Substitutions in a minibinder against a bacterial PTS EIIB domain

The site on this bacterial PTS EIIB type-2 domain-containing protein posed a problem of mixed chemistry. Leucines and methionines on a helix and a neighbouring loop offered a greasy surface, but lysines and an asparagine lay alongside them. A binder had to cover the former without stranding the latter away from water or a polar partner. All structures and binding outcomes here were computed, and none was measured.

Target sequence: MKDKVNILLVCGYGVGSSLLLKMTAEKQMVKYGINAEMKHTSAGEASGFSDWADIIAVNSKLADIVNEREFPGKHIIKIMNIMNGDEVGSAINNVVQEYYKDAIKR

Starting binder, 83 residues: SSPELEALKEEQLENFEELIEQFDSEEAKRHFFELVRGFRRTGDSEAVLDRFRRKDGVSDELVDFAEGFFDHLEDFLEEKRNQ

This is the structural model for those sequences.
Amino acid sequence: MKDKVNILLVCGYGVGSSLLLKMTAEKQMVKYGINAEMKHTSAGEASGFSDWADIIAVNSKLADIVNEREFPGKHIIKIMNIMNGDEVGSAINNVVQEYYKDAIKR
Amino acid sequence: SSPELEALKEEQLENFEELIEQFDSEEAKRHFFELVRGFRRTGDSEAVLDRFRRKDGVSDELVDFAEGFFDHLEDFLEEKRNQ
């Protein structure tokens, strides 16, 4: 019964665009009242977070790099527009509502 | 350029400005807003990034963040042109 979700944000080769995605997601976690810990990383380093991560939010252009074989039993969310708060927030919230309801704050 | 693409570009710039407001440093925020203002005027991301890199108090981390935005913007607009 997890009351906090670990979210890994992955976009591009560099950490700059992954930080953009992370900051976009952080605003959405406040909006949805989700208790989350967030880390961002490059695509090449993402597999090192497999044990820690519950949810992986990844730019859809990198879906082949971040897949179920690297993250067994984890929830992978594909994001088309990393700056679209509504897309990022609703995608994460859908997973949290179904699998991590105890992480939702009142 | 089409009015639809210009509106999408402006929305992305506004989203970036909202993220900029989260920085604690007023100096960093000033430099980011100057970067965005210059880009709105010229459309030249390389020129505005060159000026941004040269500002006092602009770390490599801030440069990476700004470069990440323009990389995203270029990819996003290219996808929209192809739809």

The binder approached the site with helices 1 and 4. Each mutant was made from, and compared with, the best design up to that point, called the working design. Target residues are labelled as such, and all others belong to the binder.

1. Carrying Phe65Leu and Glu79Gln, the binder was predicted to bind far better than the starting design. On helix 4, Leu65 lay against target Leu19, Leu20 and Met23, just as the phenylalanine had. Gln79 gave up a salt bridge to target Lys61, only grazing that residue and target Met80, while Gln22 lost contact with target Met23. The smaller leucine may have fitted the aliphatic patch more comfortably, but neither substitution was tested alone. This became the working design.

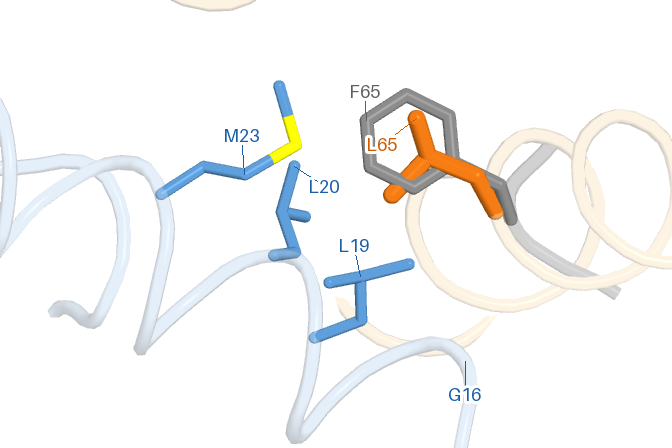
Phe65Leu beside target Gly16, Leu19, Leu20 and Met23, with the old side chain in gray, the new one in orange and target residues in blue. Throughout, dashed lines are the polar contacts of just the one model drawn; a bond that most other predictions lack is treated as absent in the text.

2. The Phe16Leu, His72Val mutant seemed, by prediction, to bind far less strongly than the working design. Phe16 on helix 1 had rested on target Leu20, which leucine scarcely reached. On helix 4, Val72 kept the histidine's contact with target Ile82 but exchanged target Met83 for target Ser17. Both side chains had shrunk, probably leaving the hydrophobic surface less well covered.

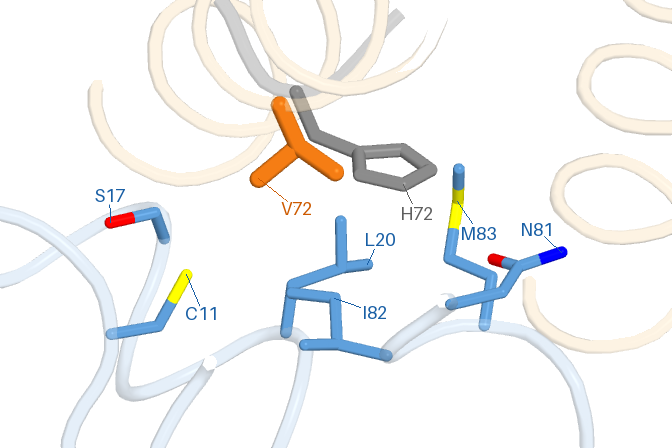
His72Val among target Cys11, Ser17, Leu20, Asn81, Ile82 and Met83.

3. Per the model, Phe16Val with Leu19His severely impaired recognition of the target. The binder shifted, and Val16 met target Met23 instead of target Leu20. His19 hydrogen-bonded to target Glu26 and still touched target Met23, but lost the leucine's contact with target Met83. Asn15 also let go of target Met83, and Phe23 of target Met23. New contacts, including a hydrogen bond from Asp64 to the backbone of target Gly16, evidently did not compensate.

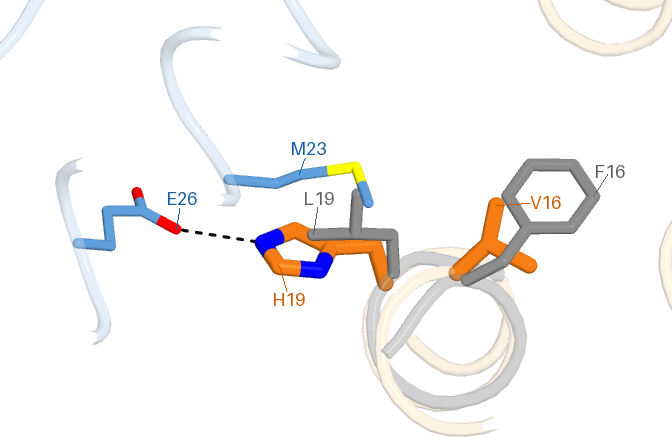
Leu19His and Phe16Val near target Met23 and Glu26, with the old binder laid onto the new pose.

4. The Phe23Ile, Leu65Phe mutant was expected to lose much of its affinity, and no reliable complex emerged. Phe23, in the loop after helix 1, had shared target Met23 with Leu65. Restoring phenylalanine at 65 may have undone an earlier gain, but shortening residue 23 could equally have been responsible.

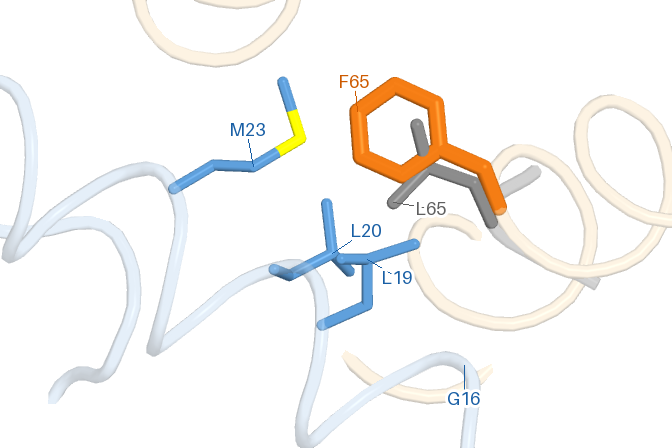
Leu65Phe facing target Gly16, Leu19, Leu20 and Met23.

5. Carrying Phe69Val and Asp75Asn, the binder was predicted to bind like the working design, which was retained. Valine still reached target Leu20, but both it and Leu19 lost target Met83. Asn75 traded the aspartate's salt bridge with target Lys61 for contact with target Tyr13. Gln12 and His72 both gained hydrogen bonds to target Asn81, which may have offset the losses.

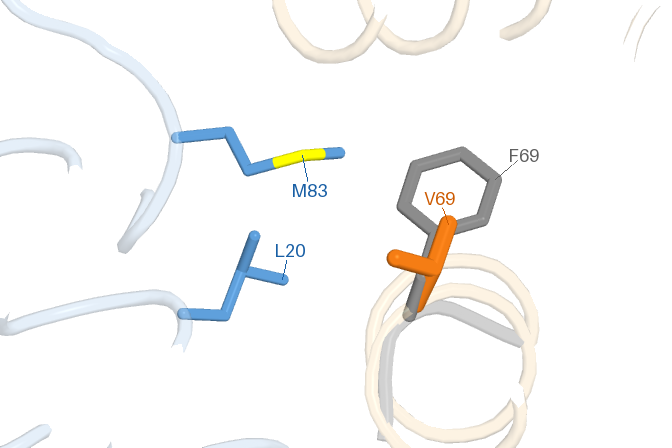
Phe69Val beside target Leu20 and Met83.

6. Put simply, Gln12Met with Asn15His made the modelled binder stick far less tightly. Methionine, like glutamine, only skimmed target Asn81 and Met83. His15 preserved the asparagine's packing on target Met83 and the hydrogen bond to its backbone, and His72 gained a hydrogen bond to target Asn81. These contacts did not explain the loss.

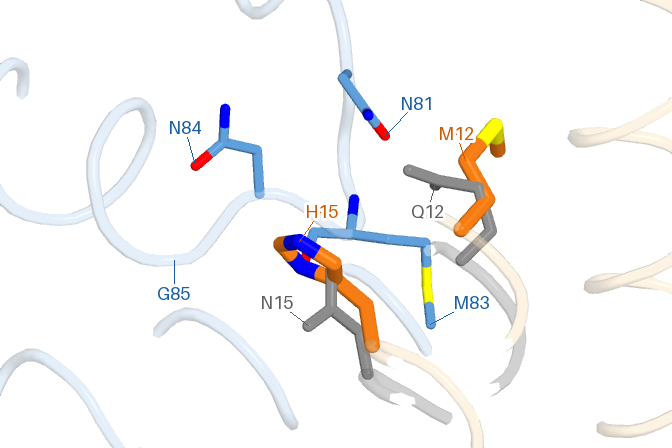
Asn15His and Gln12Met near target Asn81, Met83, Asn84 and Gly85.

7. With Glu18Gln, predicted binding was essentially unchanged, and the working design stood. The helix 1 salt bridge to target Lys27 gave way to a glancing contact. That ion pair apparently contributed little, as is common where water competes for the charges.

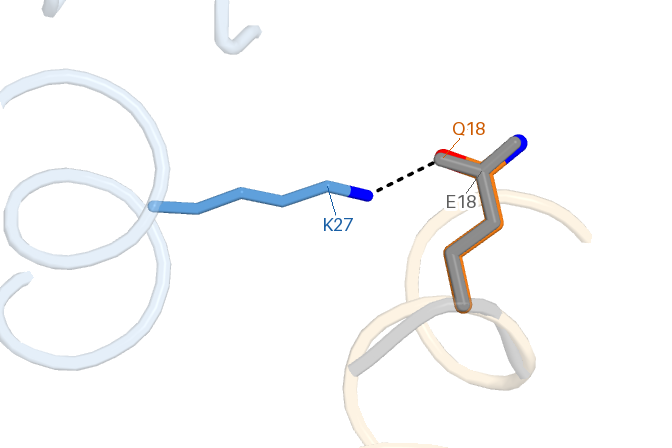
Glu18Gln next to target Lys27.

8. The Phe33His mutant appeared in the model to bind about as strongly as the working design and was not kept. Neither side chain at this helix 2 position made a lasting contact with the target, so the interface had little to register.

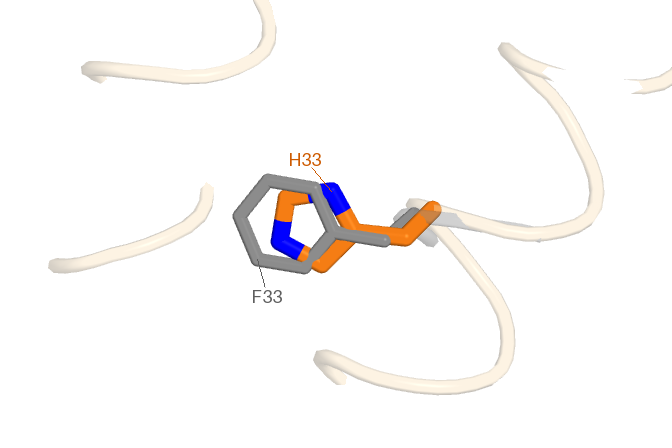
Phe33His, with no target residue near enough to be drawn.

9. According to the model, Phe69Ile impaired recognition of the target. Isoleucine retained target Leu20 but not target Met83, and Leu19 lost that methionine too, suggesting that the ring's reach mattered beyond its hydrophobicity. Valine had shed the same contacts in mutant 5 without a net penalty, but there it came with Asp75Asn and new hydrogen bonds.

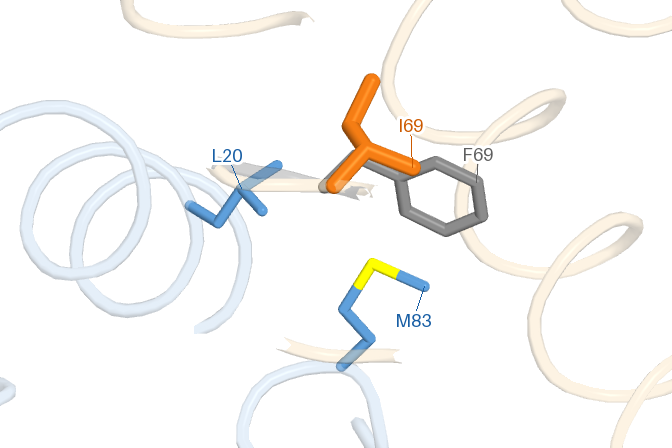
Phe69Ile beside target Leu20 and Met83.

10. The Asp64Leu, Phe76Pro mutant was predicted to lose a great deal of affinity. Residue 64 merely brushed target Val15 and Gly16 in either form. Proline lost the packing of Phe76 against target Asn81, and Phe69 came off target Leu20, although Gln12 gained a hydrogen bond to target Asn81. Lacking a backbone amide hydrogen, proline may have distorted helix 4, though its effect was not isolated.

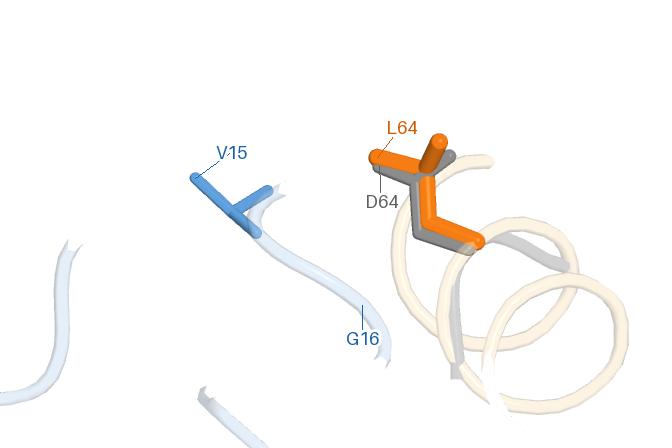
Asp64Leu near target Val15 and Gly16.

11. Carrying Phe16Tyr and Glu18Met, the binder fared far worse in predicted binding, with no dependable pose. Phe16 had contacted target Leu20, and Glu18 had paired with target Lys27. Since that salt bridge had proved dispensable, I suspected the tyrosine hydroxyl, which would be costly to bury against leucine, but could not exclude the methionine.

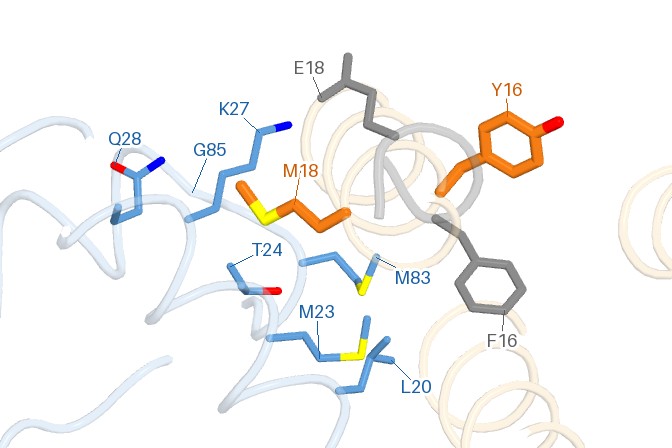
Glu18Met and Phe16Tyr laid onto the earlier design's pose, near target Leu20, Met23, Thr24, Lys27, Gln28, Met83 and Gly85.

12. The Gly68His, Phe69Lys mutant seemed, computationally, to bind far more weakly, and its placement was uncertain. Gly68 on helix 4 had sat just within reach of target Gly16, Ser17 and Leu20, where histidine may not have fitted. Lysine would also have brought a charge to the spot where Phe69 covered target Leu20 and Met83. Either could have sufficed.

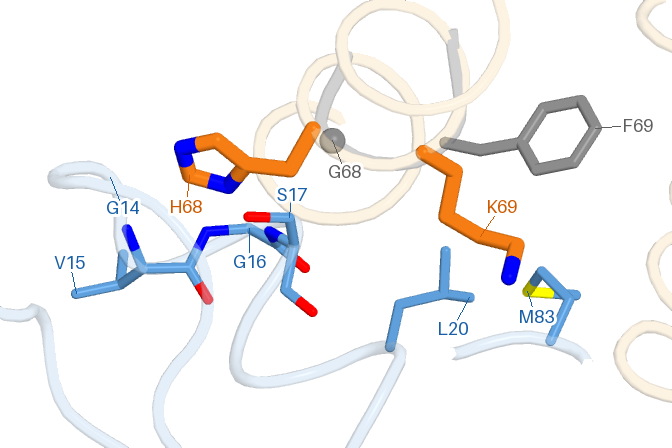
Phe69Lys and Gly68His laid onto the earlier design's pose, near target Gly14, Val15, Gly16, Ser17, Leu20 and Met83.

13. Per the model, Glu18Trp with Phe76Asp badly impaired recognition, leaving no trustworthy complex. Tryptophan replaced the partner of target Lys27 with a bulky ring, while aspartate put a short, charged group where Phe76 had leaned on target Asn81. Both mutants lacking Phe76 had now fared poorly, though each carried a second substitution.

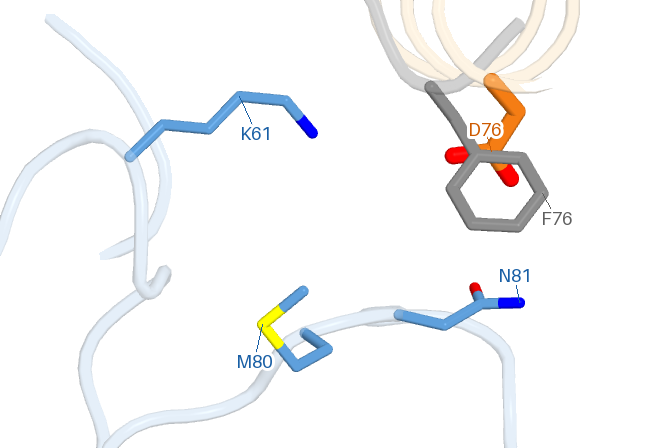
Phe76Asp near target Lys61, Met80 and Asn81.

14. The Gln12Asn mutant was expected to gain affinity. Where glutamine on helix 1 had only skimmed target Asn81 and Met83, the shorter amide settled against target Met83. His72 left that methionine to pack on and hydrogen-bond with target Asn81, and Asp71 gained contact with target Tyr13. The His72 hydrogen bond had appeared before without improvement, so the benefit probably came from the overall fit around this loop. This became the working design.

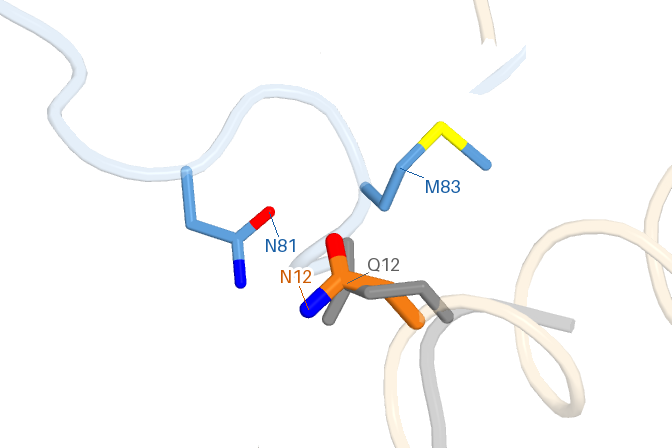
Gln12Asn beside target Asn81 and Met83.

15. Carrying Asn12Met and Phe69Gln, the binder was predicted to bind far worse than the new working design, and could not be placed reliably. Methionine replaced the asparagine that had just settled on target Met83, and glutamine offered a polar amide where Phe69 had covered target Leu20 and Met83. Both changes plausibly disturbed the packing around that methionine.

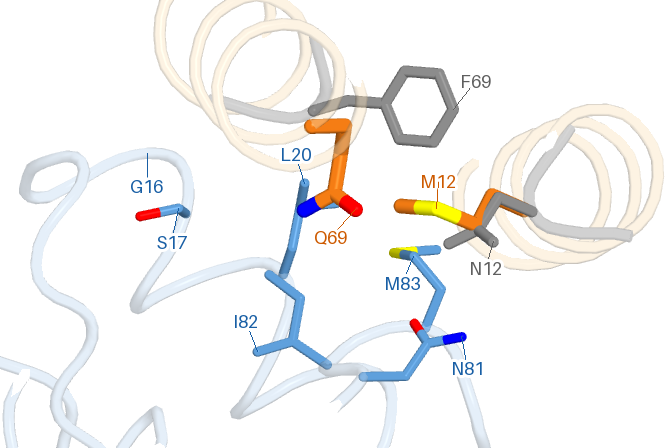
Phe69Gln and Asn12Met laid onto the earlier design's pose, near target Gly16, Ser17, Leu20, Asn81, Ile82 and Met83.

16. In short, Phe16Val made the binder stick far less tightly in the prediction, with no convincing pose. Phe16 by now spanned target Leu20 and Met83, a gap valine was presumably too short to bridge. This single substitution showed that the position mattered in itself, consistent with the poor outcomes of mutants 2, 3 and 11.

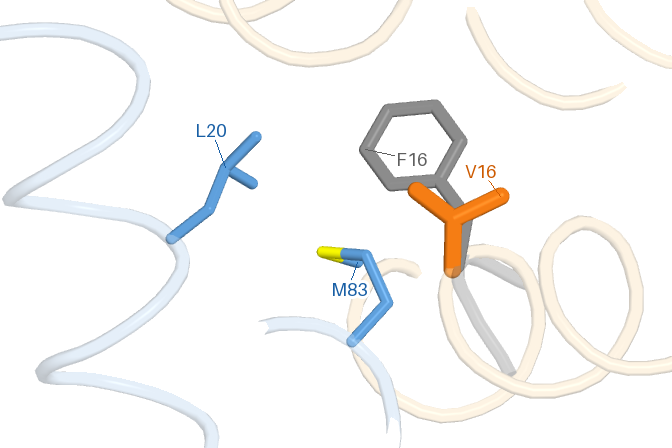
Phe16Val beside target Leu20 and Met83.

17. With Asp60Arg and His72Phe, modelled binding was about the same, and neither was carried forward. Residue 60 made no persistent target contact with either charge. Phe72 kept target Asn81 and Ile82 and added target Met83, but gave up the histidine's hydrogen bond and its contact with target Tyr13. Asn12 also lost target Met83. Hydrophobic packing seemed to have substituted roughly evenly for what was lost.

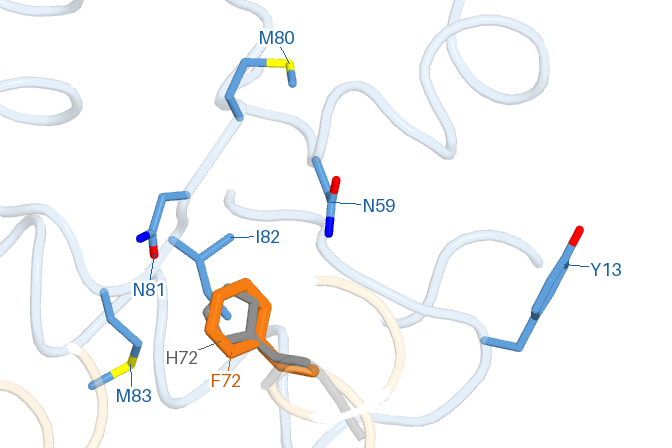
His72Phe among target Tyr13, Asn59, Met80, Asn81, Ile82 and Met83.

18. The Lys80Ser mutant appeared, by prediction, to bind about as strongly as the working design, which stayed in place. Lys80, late in helix 4, had only grazed target Met80, and serine made no consistent contact. Asp75 gained packing against target Lys61 without evident benefit.

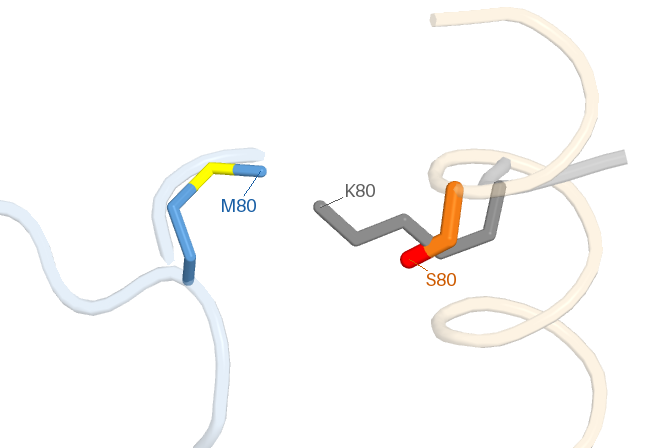
Lys80Ser near target Met80.

19. Per the model, Gly68Leu severely impaired recognition, and no credible pose was found. Glycine's light contact with target Gly16, Ser17 and Leu20 probably marked a close approach of helix 4, with no room for a bulky side chain. The same crowding would fit the histidine in mutant 12.

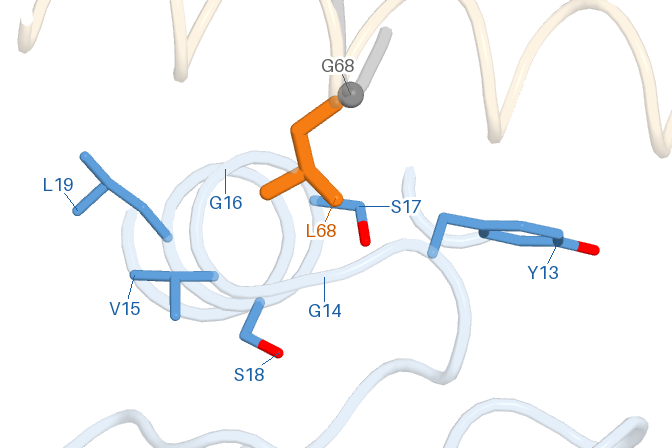
Gly68Leu laid onto the earlier design's pose, near target Tyr13, Gly14, Val15, Gly16, Ser17, Ser18 and Leu19.

The best design overall was mutant 14, carrying Gln12Asn, Phe65Leu and Glu79Gln. It was predicted to bind far better than the starting design, with a confidently modelled interface.

Final binder: SSPELEALKEENLENFEELIEQFDSEEAKRHFFELVRGFRRTGDSEAVLDRFRRKDGVSDELVDLAEGFFDHLEDFLEQKRNQ

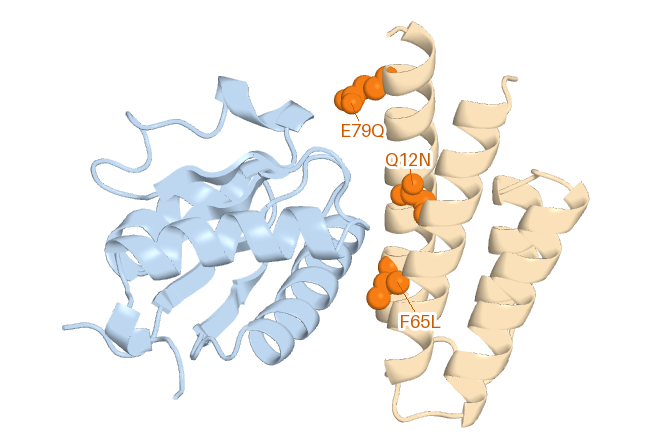
The whole final complex, with the target in pale blue, the binder in pale orange and the side chains that differ from the start as orange spheres.

The predictions favored a closely fitted hydrophobic cover over target Leu19, Leu20, Met23 and Met83. Phenylalanine at binder positions 16 and 69, each spanning target Leu20 and Met83, had the clearest support. Leu19, Phe23 and Leu65 completed the cover, and Phe76 lay on target Asn81, though none of these was tested alone. Around the target's Met83 loop, the predictions favored a compact asparagine at 12, alongside the backbone hydrogen bond from Asn15 and a ring at 72, either histidine or phenylalanine. Salt bridges to the target's lysines seemed negotiable, and positions 33, 60 and 80 tolerated the changes tried. The predictions argued most firmly against shortening Phe16 or adding bulk at Gly68, and less conclusively against shrinking Phe69, putting polar groups into the hydrophobic cover or placing proline in helix 4.